Student: The target is a phosphocarrier protein from Eubacteriales.

Target sequence: MLEKKIIVKEQNGLHARPAGAVVKIAGEFKSRVYIDVNGKKANAKSIMGVMSLGVKENQEITIIVDGEDEGDALNALVKLIESNFEI

Starting nanobody sequence: QVQLVESGGGLVQAGGSLRLSCAVSGRTSSIAETGWFRQAPGKEREFVATIIVETGSILYADSVKGRFTISRDTAKNMVFLQMNSLKIEDTALYYCAVTLPVTPSTSPSEIGKIYWGQGTQVTVSS

Folding the sequences together gives this model.
């Protein structure tokens, strides 16, 4: 299991389009992927779950990955977020 | 390609109950998520509840946890929201929502696509 804290810089936070991008990338990996915000945890393979976290611009989130490809999954998600959810 | 029709809204006294229904039709063989959102006048649309179809995992907004229950009838392609102990603050237009699976062939314009119903009004009075 790996964890990494990262700041979301998207103007409207994790709204539907960034949430969809997260799900697309997370879905490429066999590992379980979660996003935690202040103790609220959502499955990162769920668009509605990610949106439910209510992430705002410049809010810190924790990415949690657990599985056989967790290193690759974490790297891909960090890259996605650093690119401001460009696919 | 997916159509959603909500029903069951209405006027109810605080402390009462309502059950919302959502009929899902069209291309429904591969729904990824289904859920409910709501929008009160002058406020942003907010999350209420969701089910991840593949896993059966359910998530509720903190404001409704313990009072609302989401469920599905897979055979009839129906989604339900049982709303108990209703409060004036629950007054809103309630939307049923679904997503389709995001696959390698999903085009950039379809990333984050959510299919919405027209909504059903719930009004809670004192």
């Amino acid at each position: 299991m790996l964890e990494k804290k990262i700041i979301v810089k998207e103007q409207n936070g994790l709204h539907a389009r960034p949430a969809g991008a997260v799900v697309k990338i997370a879905g490429e990996f066999k590992s379980r992927v979660y996003i935690d915000v202040n103790g609220k945890k959502a499955n990162a393979k769920s668009i509605m779950g990610v949106m439910s976290l209510g992430v705002k611009e410049n809010q810190e989130i924790t990415i949690i990955v657990d599985g056989e490809d967790e290193g690759d999954a974490l790297n891909a998600l960090v890259k996605l977020i650093e690119s401001n959810f460009e696919i | 390609q997916v159509q959603l029709v909500e029903s069951g809204g209405g006027l109810v006294q605080a402390g009462g109950s309502l059950r919302l229904s959502c009929a899902v039709s069209g291309r429904t063989s591969s729904i990824a998520e289904t859920g409910w959102f709501r929008q009160a006048p002058g406020k942003e649309r907010e999350f209420v509840a969701t089910i991840i179809v593949e896993t059966g995992s359910i998530l509720y907004a903190d404001s409704v946890k313990g009072r609302f229950t989401i469920s599905r009838d897979t055979a009839k392609n129906m989604v339900f929201l049982q709303m108990n102990s209703l409060k004036i603050e629950d007054t809103a237009l309630y939307y049923c929502a679904v997503t389709l699976p995001v696959t390698p062939s999903t085009s950039p314009s379809e990333i984050g696509k959510i299919y919405w119903g027209q909504g059903t009004q719930v009004t809670v009075s004192s």

Tutor: None of these binders has been made or assayed, so all structures and outcomes are predictions.

Student: The first trial is G112→N, in the binder's CDR3. What does the glycine touch, and what happens?

Tutor: It only grazes the target's A16, G20 and I47. With asparagine, the modelled interface deteriorates sharply, and no reliable binding pose emerges. The loop may lie too close to the target to fit a side chain, or need a backbone shape that favors glycine. The starting design remains our reference, the best so far, on which each mutation is made.

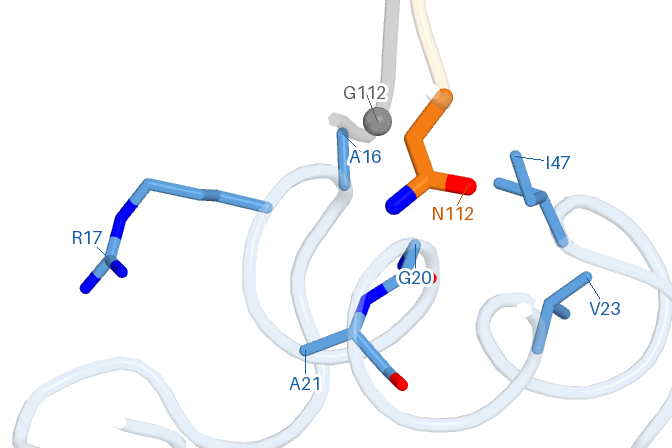
G112→N overlaid on the reference pose near target A16, G20 and I47, with the old residue in gray, the new in orange and the target's in blue. These views use one predicted model apiece and draw its polar contacts as dashes; the text goes by what most predictions agree on, which may be fewer bonds.

Student: What about G112→F, at the same spot?

Tutor: Replacing that lightly touching glycine with phenylalanine is predicted to be strongly deleterious. The binder has no convincing placement, so I can only infer that the ring is too bulky, even with the target's hydrophobic I47 nearby.

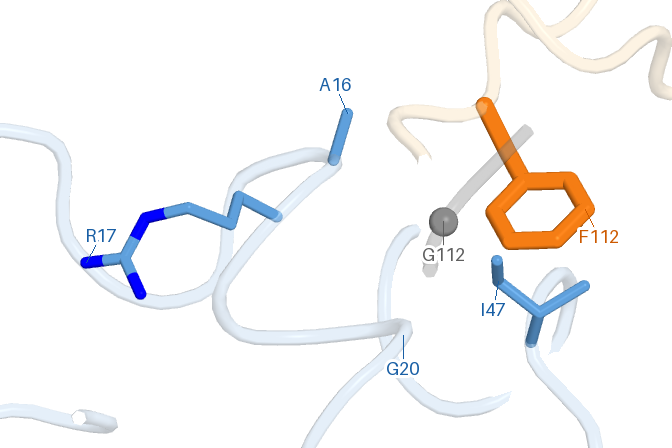
G112→F beside target A16, R17, G20 and I47.

Student: Next is E33→D in CDR1. What does the glutamate do?

Tutor: It hydrogen-bonds to the target's S46 and to the backbone of I47 and M48, and rests against all three. Aspartate is expected to reduce affinity greatly, and leaves the pose uncertain. Backbone NH groups at the start of a helix make good partners for a carboxylate. Aspartate keeps the charge but is one carbon shorter, so it probably cannot reach them.

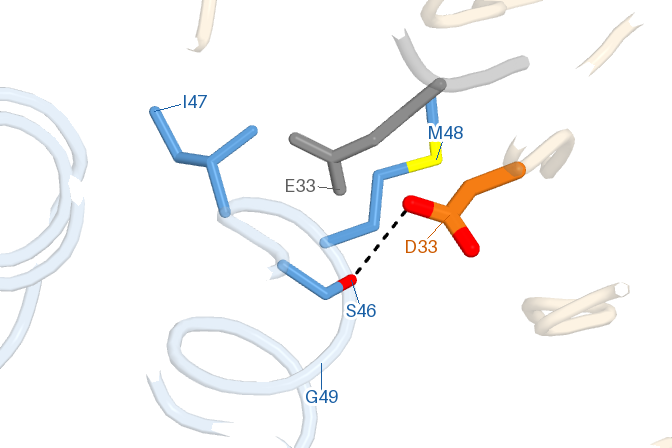
E33→D with target S46, I47, M48 and G49.

Student: And if the mutation is E33→I?

Tutor: This exchanges the hydrogen-bonding partner of target S46 for a branched hydrocarbon. The modelled interface deteriorates badly, with no dependable pose. Isoleucine might seem suited to the target's I47 and M48, but its side chain cannot accept hydrogen bonds from their backbone, which likely matters more.

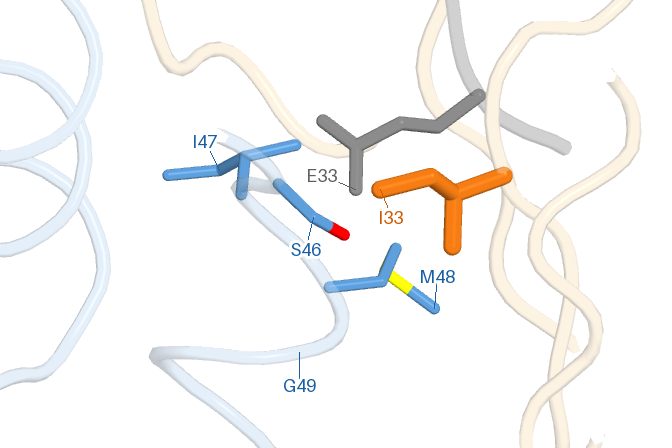
E33→I alongside the target stretch from S46 to G49.

Student: How does V102→I in CDR3 fare?

Tutor: The valine lies against V23 and K24 on a target helix. Isoleucine is predicted to be beneficial, and this design becomes the reference. It keeps both contacts and also reaches the target's G20. A glycine leaves a shallow hollow on a helix surface, which the extra carbon plausibly helps to cover.

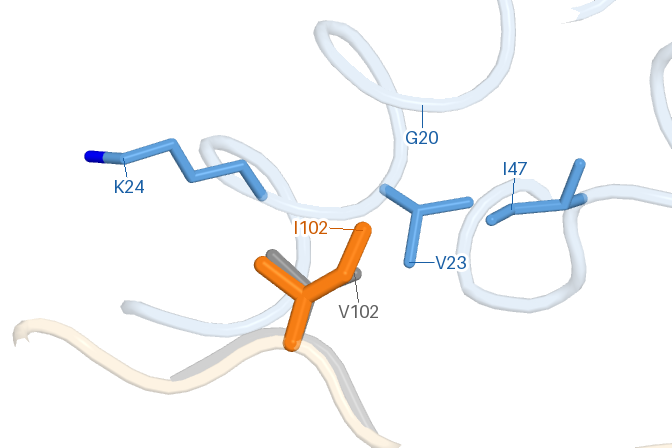
V102→I with target G20, V23, K24 and I47.

Student: With I102 in place, the next trial is G35→M in CDR1.

Tutor: G35 makes only glancing contact with the target's M48. Methionine is expected to reduce affinity severely, and no trustworthy pose is found. My inference is that the absence of a side chain here leaves room for M48, and a methionine competes for that space.

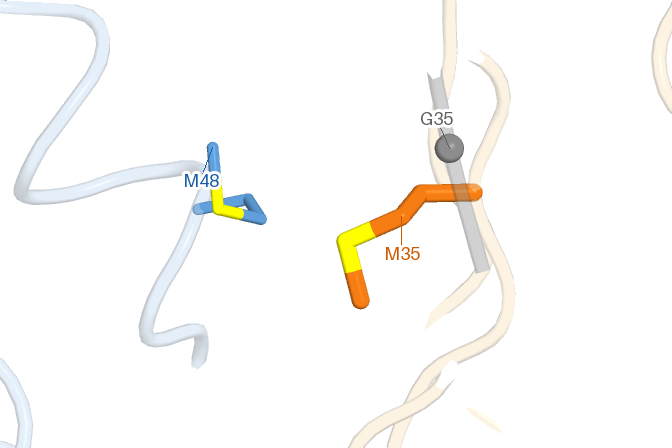
G35→M next to target M48.

Student: What does G35→Y do?

Tutor: It puts an aromatic ring where the glycine just brushes target M48, and is predicted to be highly deleterious. Without a settled pose there are no new contacts to read, but crowding would account for both the flexible methionine and the more rigid tyrosine.

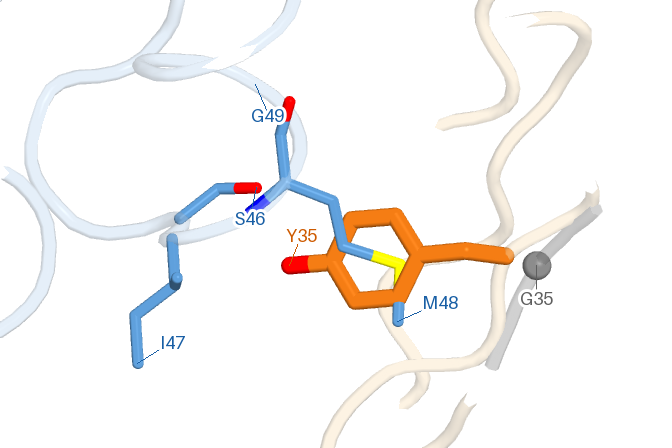
G35→Y laid onto the reference pose, near target S46, I47, M48 and G49.

Student: Back at binder position 33, what comes of E33→R?

Tutor: The acid that bonds to target S46 and the adjoining backbone becomes a long, positive side chain. The modelled interface deteriorates drastically, and the binder's placement is unclear. Arginine donates hydrogen bonds, so it is probably a poor match for backbone NH groups that need an acceptor.

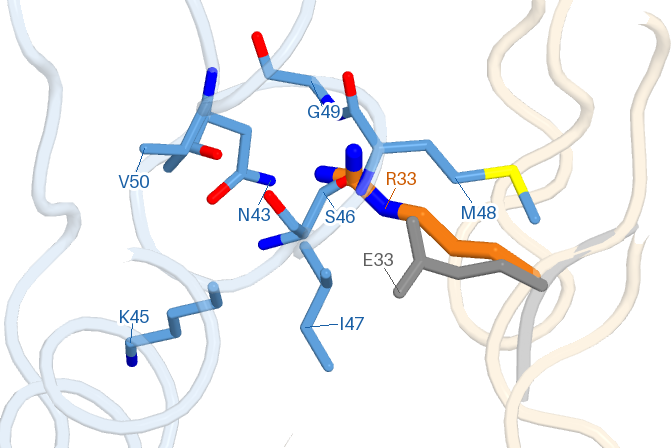
E33→R superimposed on the reference pose, with target N43 and K45 through V50.

Student: Then comes T99→V in CDR3.

Tutor: The threonine sits against the target's I47. This mutation is predicted to be neutral, so the reference keeps T99. Valine has nearly the same shape and touches I47 too, suggesting that the contact depends more on shape than on the hydroxyl group.

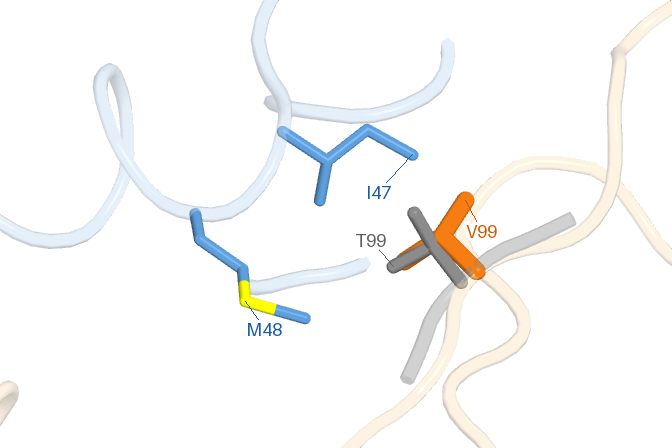
T99→V beside target I47 and M48.

Student: What happens with G112→K?

Tutor: In the current reference, G112 skims the target's A16, R17, G20 and I47. A large reduction in affinity is expected. The lysine only brushes G20 and I47, while the binder's I102 loses its packing against target G20, V23 and K24. A side chain at 112 seems to displace CDR3 from the helix, which would fit the asparagine and phenylalanine results too.

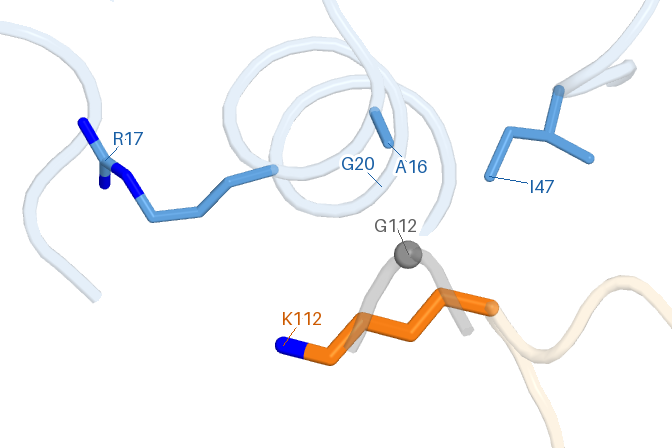
G112→K among target A16, R17, G20 and I47.

Student: And lysine in CDR1, with E33→K?

Tutor: That replaces the carboxylate bonded to target S46 and the I47 and M48 backbone with an amine. It is predicted to be very deleterious, and yields no credible pose. Lysine has ample length, but presumably brings an unsuitable charge to the start of the helix and cannot accept those hydrogen bonds.

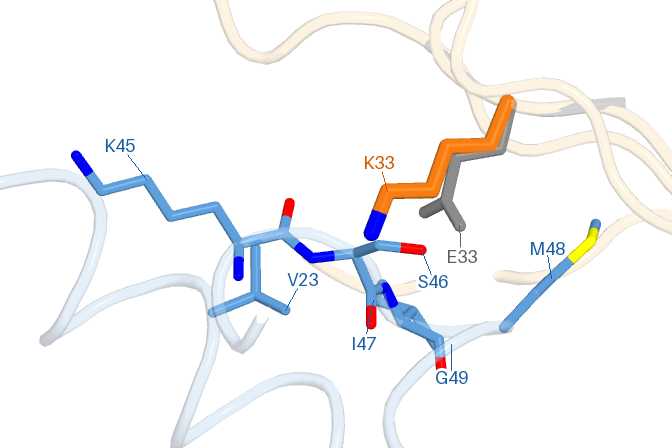
E33→K placed on the reference pose, with target V23 and K45 through G49.

Student: The neighboring CDR1 position is next, with T34→V.

Tutor: T34 has only marginal contact with the target's M48. The modelled interface improves, and V34 joins I102 in the reference. Valine touches M48 just as faintly, so the contacts do not explain the gain.

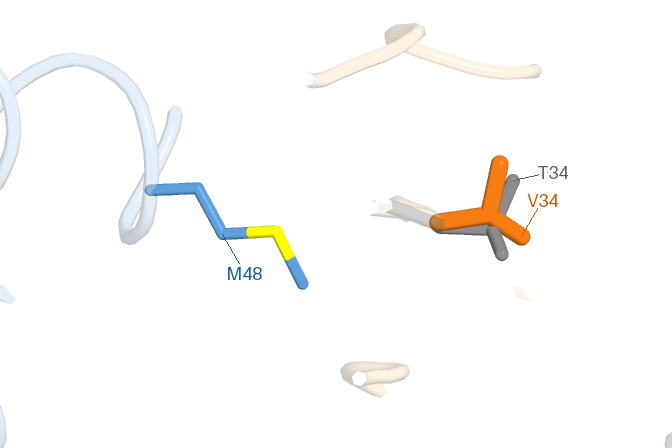
T34→V near target M48.

Student: That same residue now changes again, V34→G. What follows?

Tutor: The valine, which hardly touches target M48, loses its side chain. This is expected to enhance affinity, and G34 is carried forward. Glycine itself still only grazes M48, but the surroundings shift. Binder S57 gains a hydrogen bond to target N43, binder A97 meets M48, and binder I52 trades target N43 for K45. Meanwhile, binder E33 stops packing against target I47, though it keeps the backbone hydrogen bond, and binder F37 loses target M51. Since valine and glycine both do better than threonine, size alone is no explanation. The position may act indirectly, through how the binder seats itself.

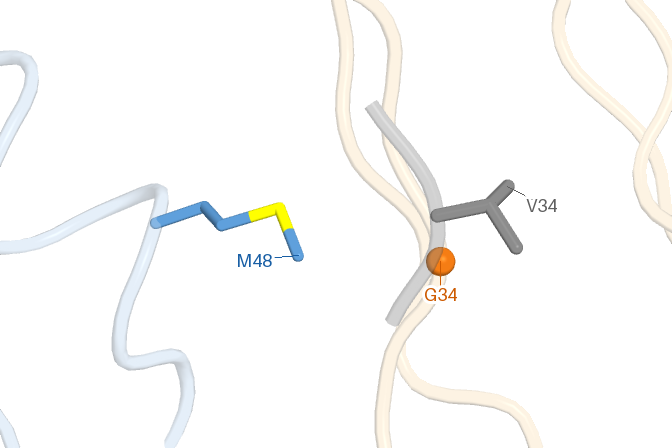
V34→G with target M48.

Student: What about S57→F in CDR2?

Tutor: The serine makes that newly gained hydrogen bond to the target's N43. With phenylalanine the modelled interface deteriorates steeply, and no pose is well supported. The ring cannot make the bond, but earlier references manage without it, so added bulk may be part of the problem.

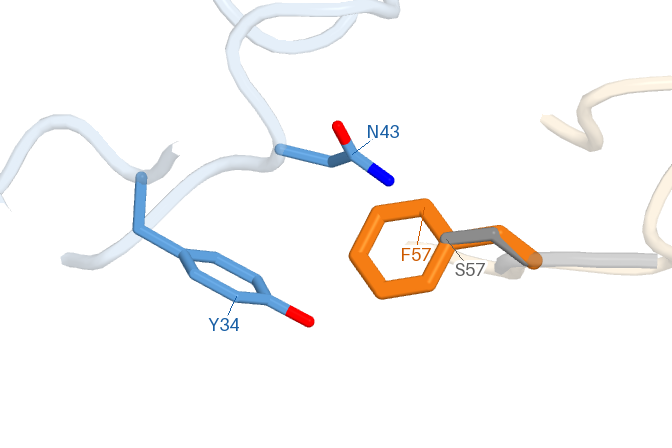
S57→F overlaid on the reference pose, near the target's Y34 and N43.

Student: Returning to CDR3, how does I102→P turn out?

Tutor: In this reference, I102 leans on the target's K24. Proline is predicted to be strongly deleterious, and holds no consistent contact with the target. Its ring reaches less far and restricts the backbone, either of which could take this part of the loop off the helix.

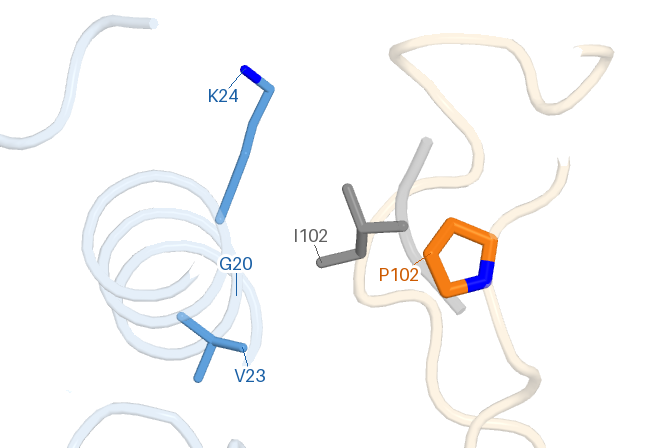
I102→P facing target G20, V23 and K24.

Student: And I102→G?

Tutor: This removes the side chain that meets target K24. The mutation is expected to reduce affinity by a wide margin, and the binder finds no clear pose. Taken with valine, isoleucine and proline, it suggests that this position needs a hydrophobic side chain projecting far enough to meet the lysine's hydrocarbon stem.

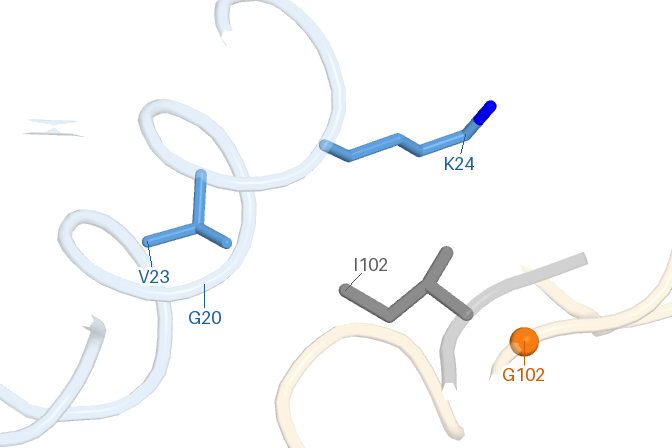
I102→G beside target G20, V23 and K24.

Student: What is the prediction for E33→L?

Tutor: Here E33 nestles against target S46 and M48, with hydrogen bonds to S46 and the I47 and M48 backbone. The modelled interface deteriorates greatly with leucine, leaving no reliable pose. Leucine is roughly similar in size but nonpolar, so the result again points to a need for the carboxylate.

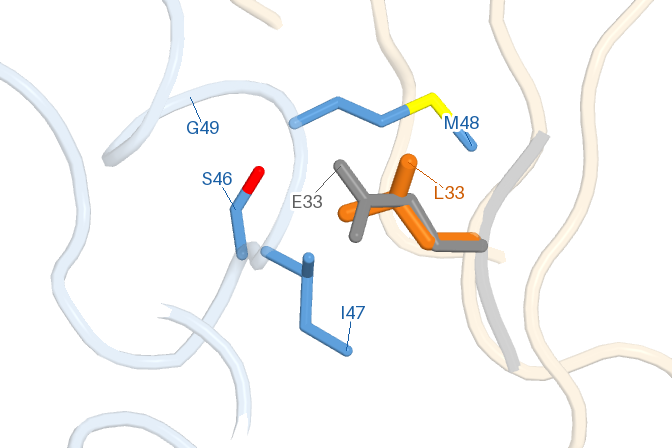
E33→L set onto the reference pose, with target S46, I47, M48 and G49.

Student: Which design is best overall?

Tutor: The one carrying V102→I and T34→G, the latter reached by way of valine. Its interface is predicted with confidence, and the mutations together are expected to enhance affinity greatly over the start.

Final sequence: QVQLVESGGGLVQAGGSLRLSCAVSGRTSSIAEGGWFRQAPGKEREFVATIIVETGSILYADSVKGRFTISRDTAKNMVFLQMNSLKIEDTALYYCAVTLPITPSTSPSEIGKIYWGQGTQVTVSS

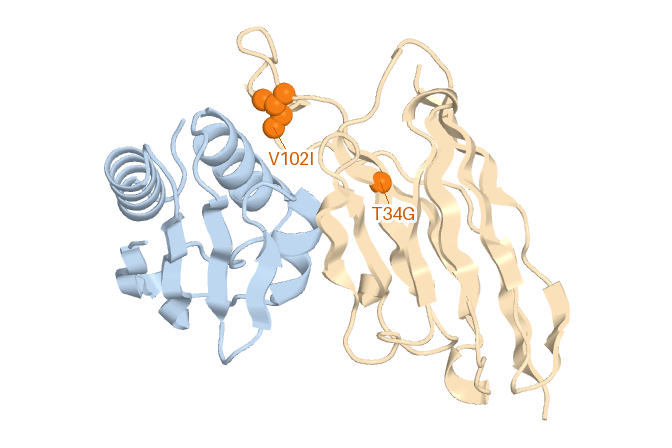
The whole final complex, with the target in pale blue, the binder in pale orange and the residues that differ from the start as orange spheres.

Student: So what does this target want from a binder?

Tutor: The predictions favor glutamate at binder position 33, with the reach and chemistry to hydrogen-bond to target S46 and the backbone of I47 and M48. Around it they favor largely nonpolar packing: binder F37, T50 and A97 on target M48, threonine or valine at 99 on I47, and I114 on M51. Binder F47, I52 and L59 cover target S52, K45 with S46, and G49 respectively. Of these packing positions, only 99 is probed by a mutation.

On the other target helix, they favor isoleucine at binder 102 against K24, while the unvaried I111 meets target G20 and the terminal I87. Elsewhere small residues are preferred: glycine at binder 34, 35 and 112, and serine at 57 to bond with target N43. The changes to avoid, by these predictions, are a shorter acid, a positive charge or a hydrocarbon at 33, added bulk at 35, 57 or 112, and proline or glycine at 102.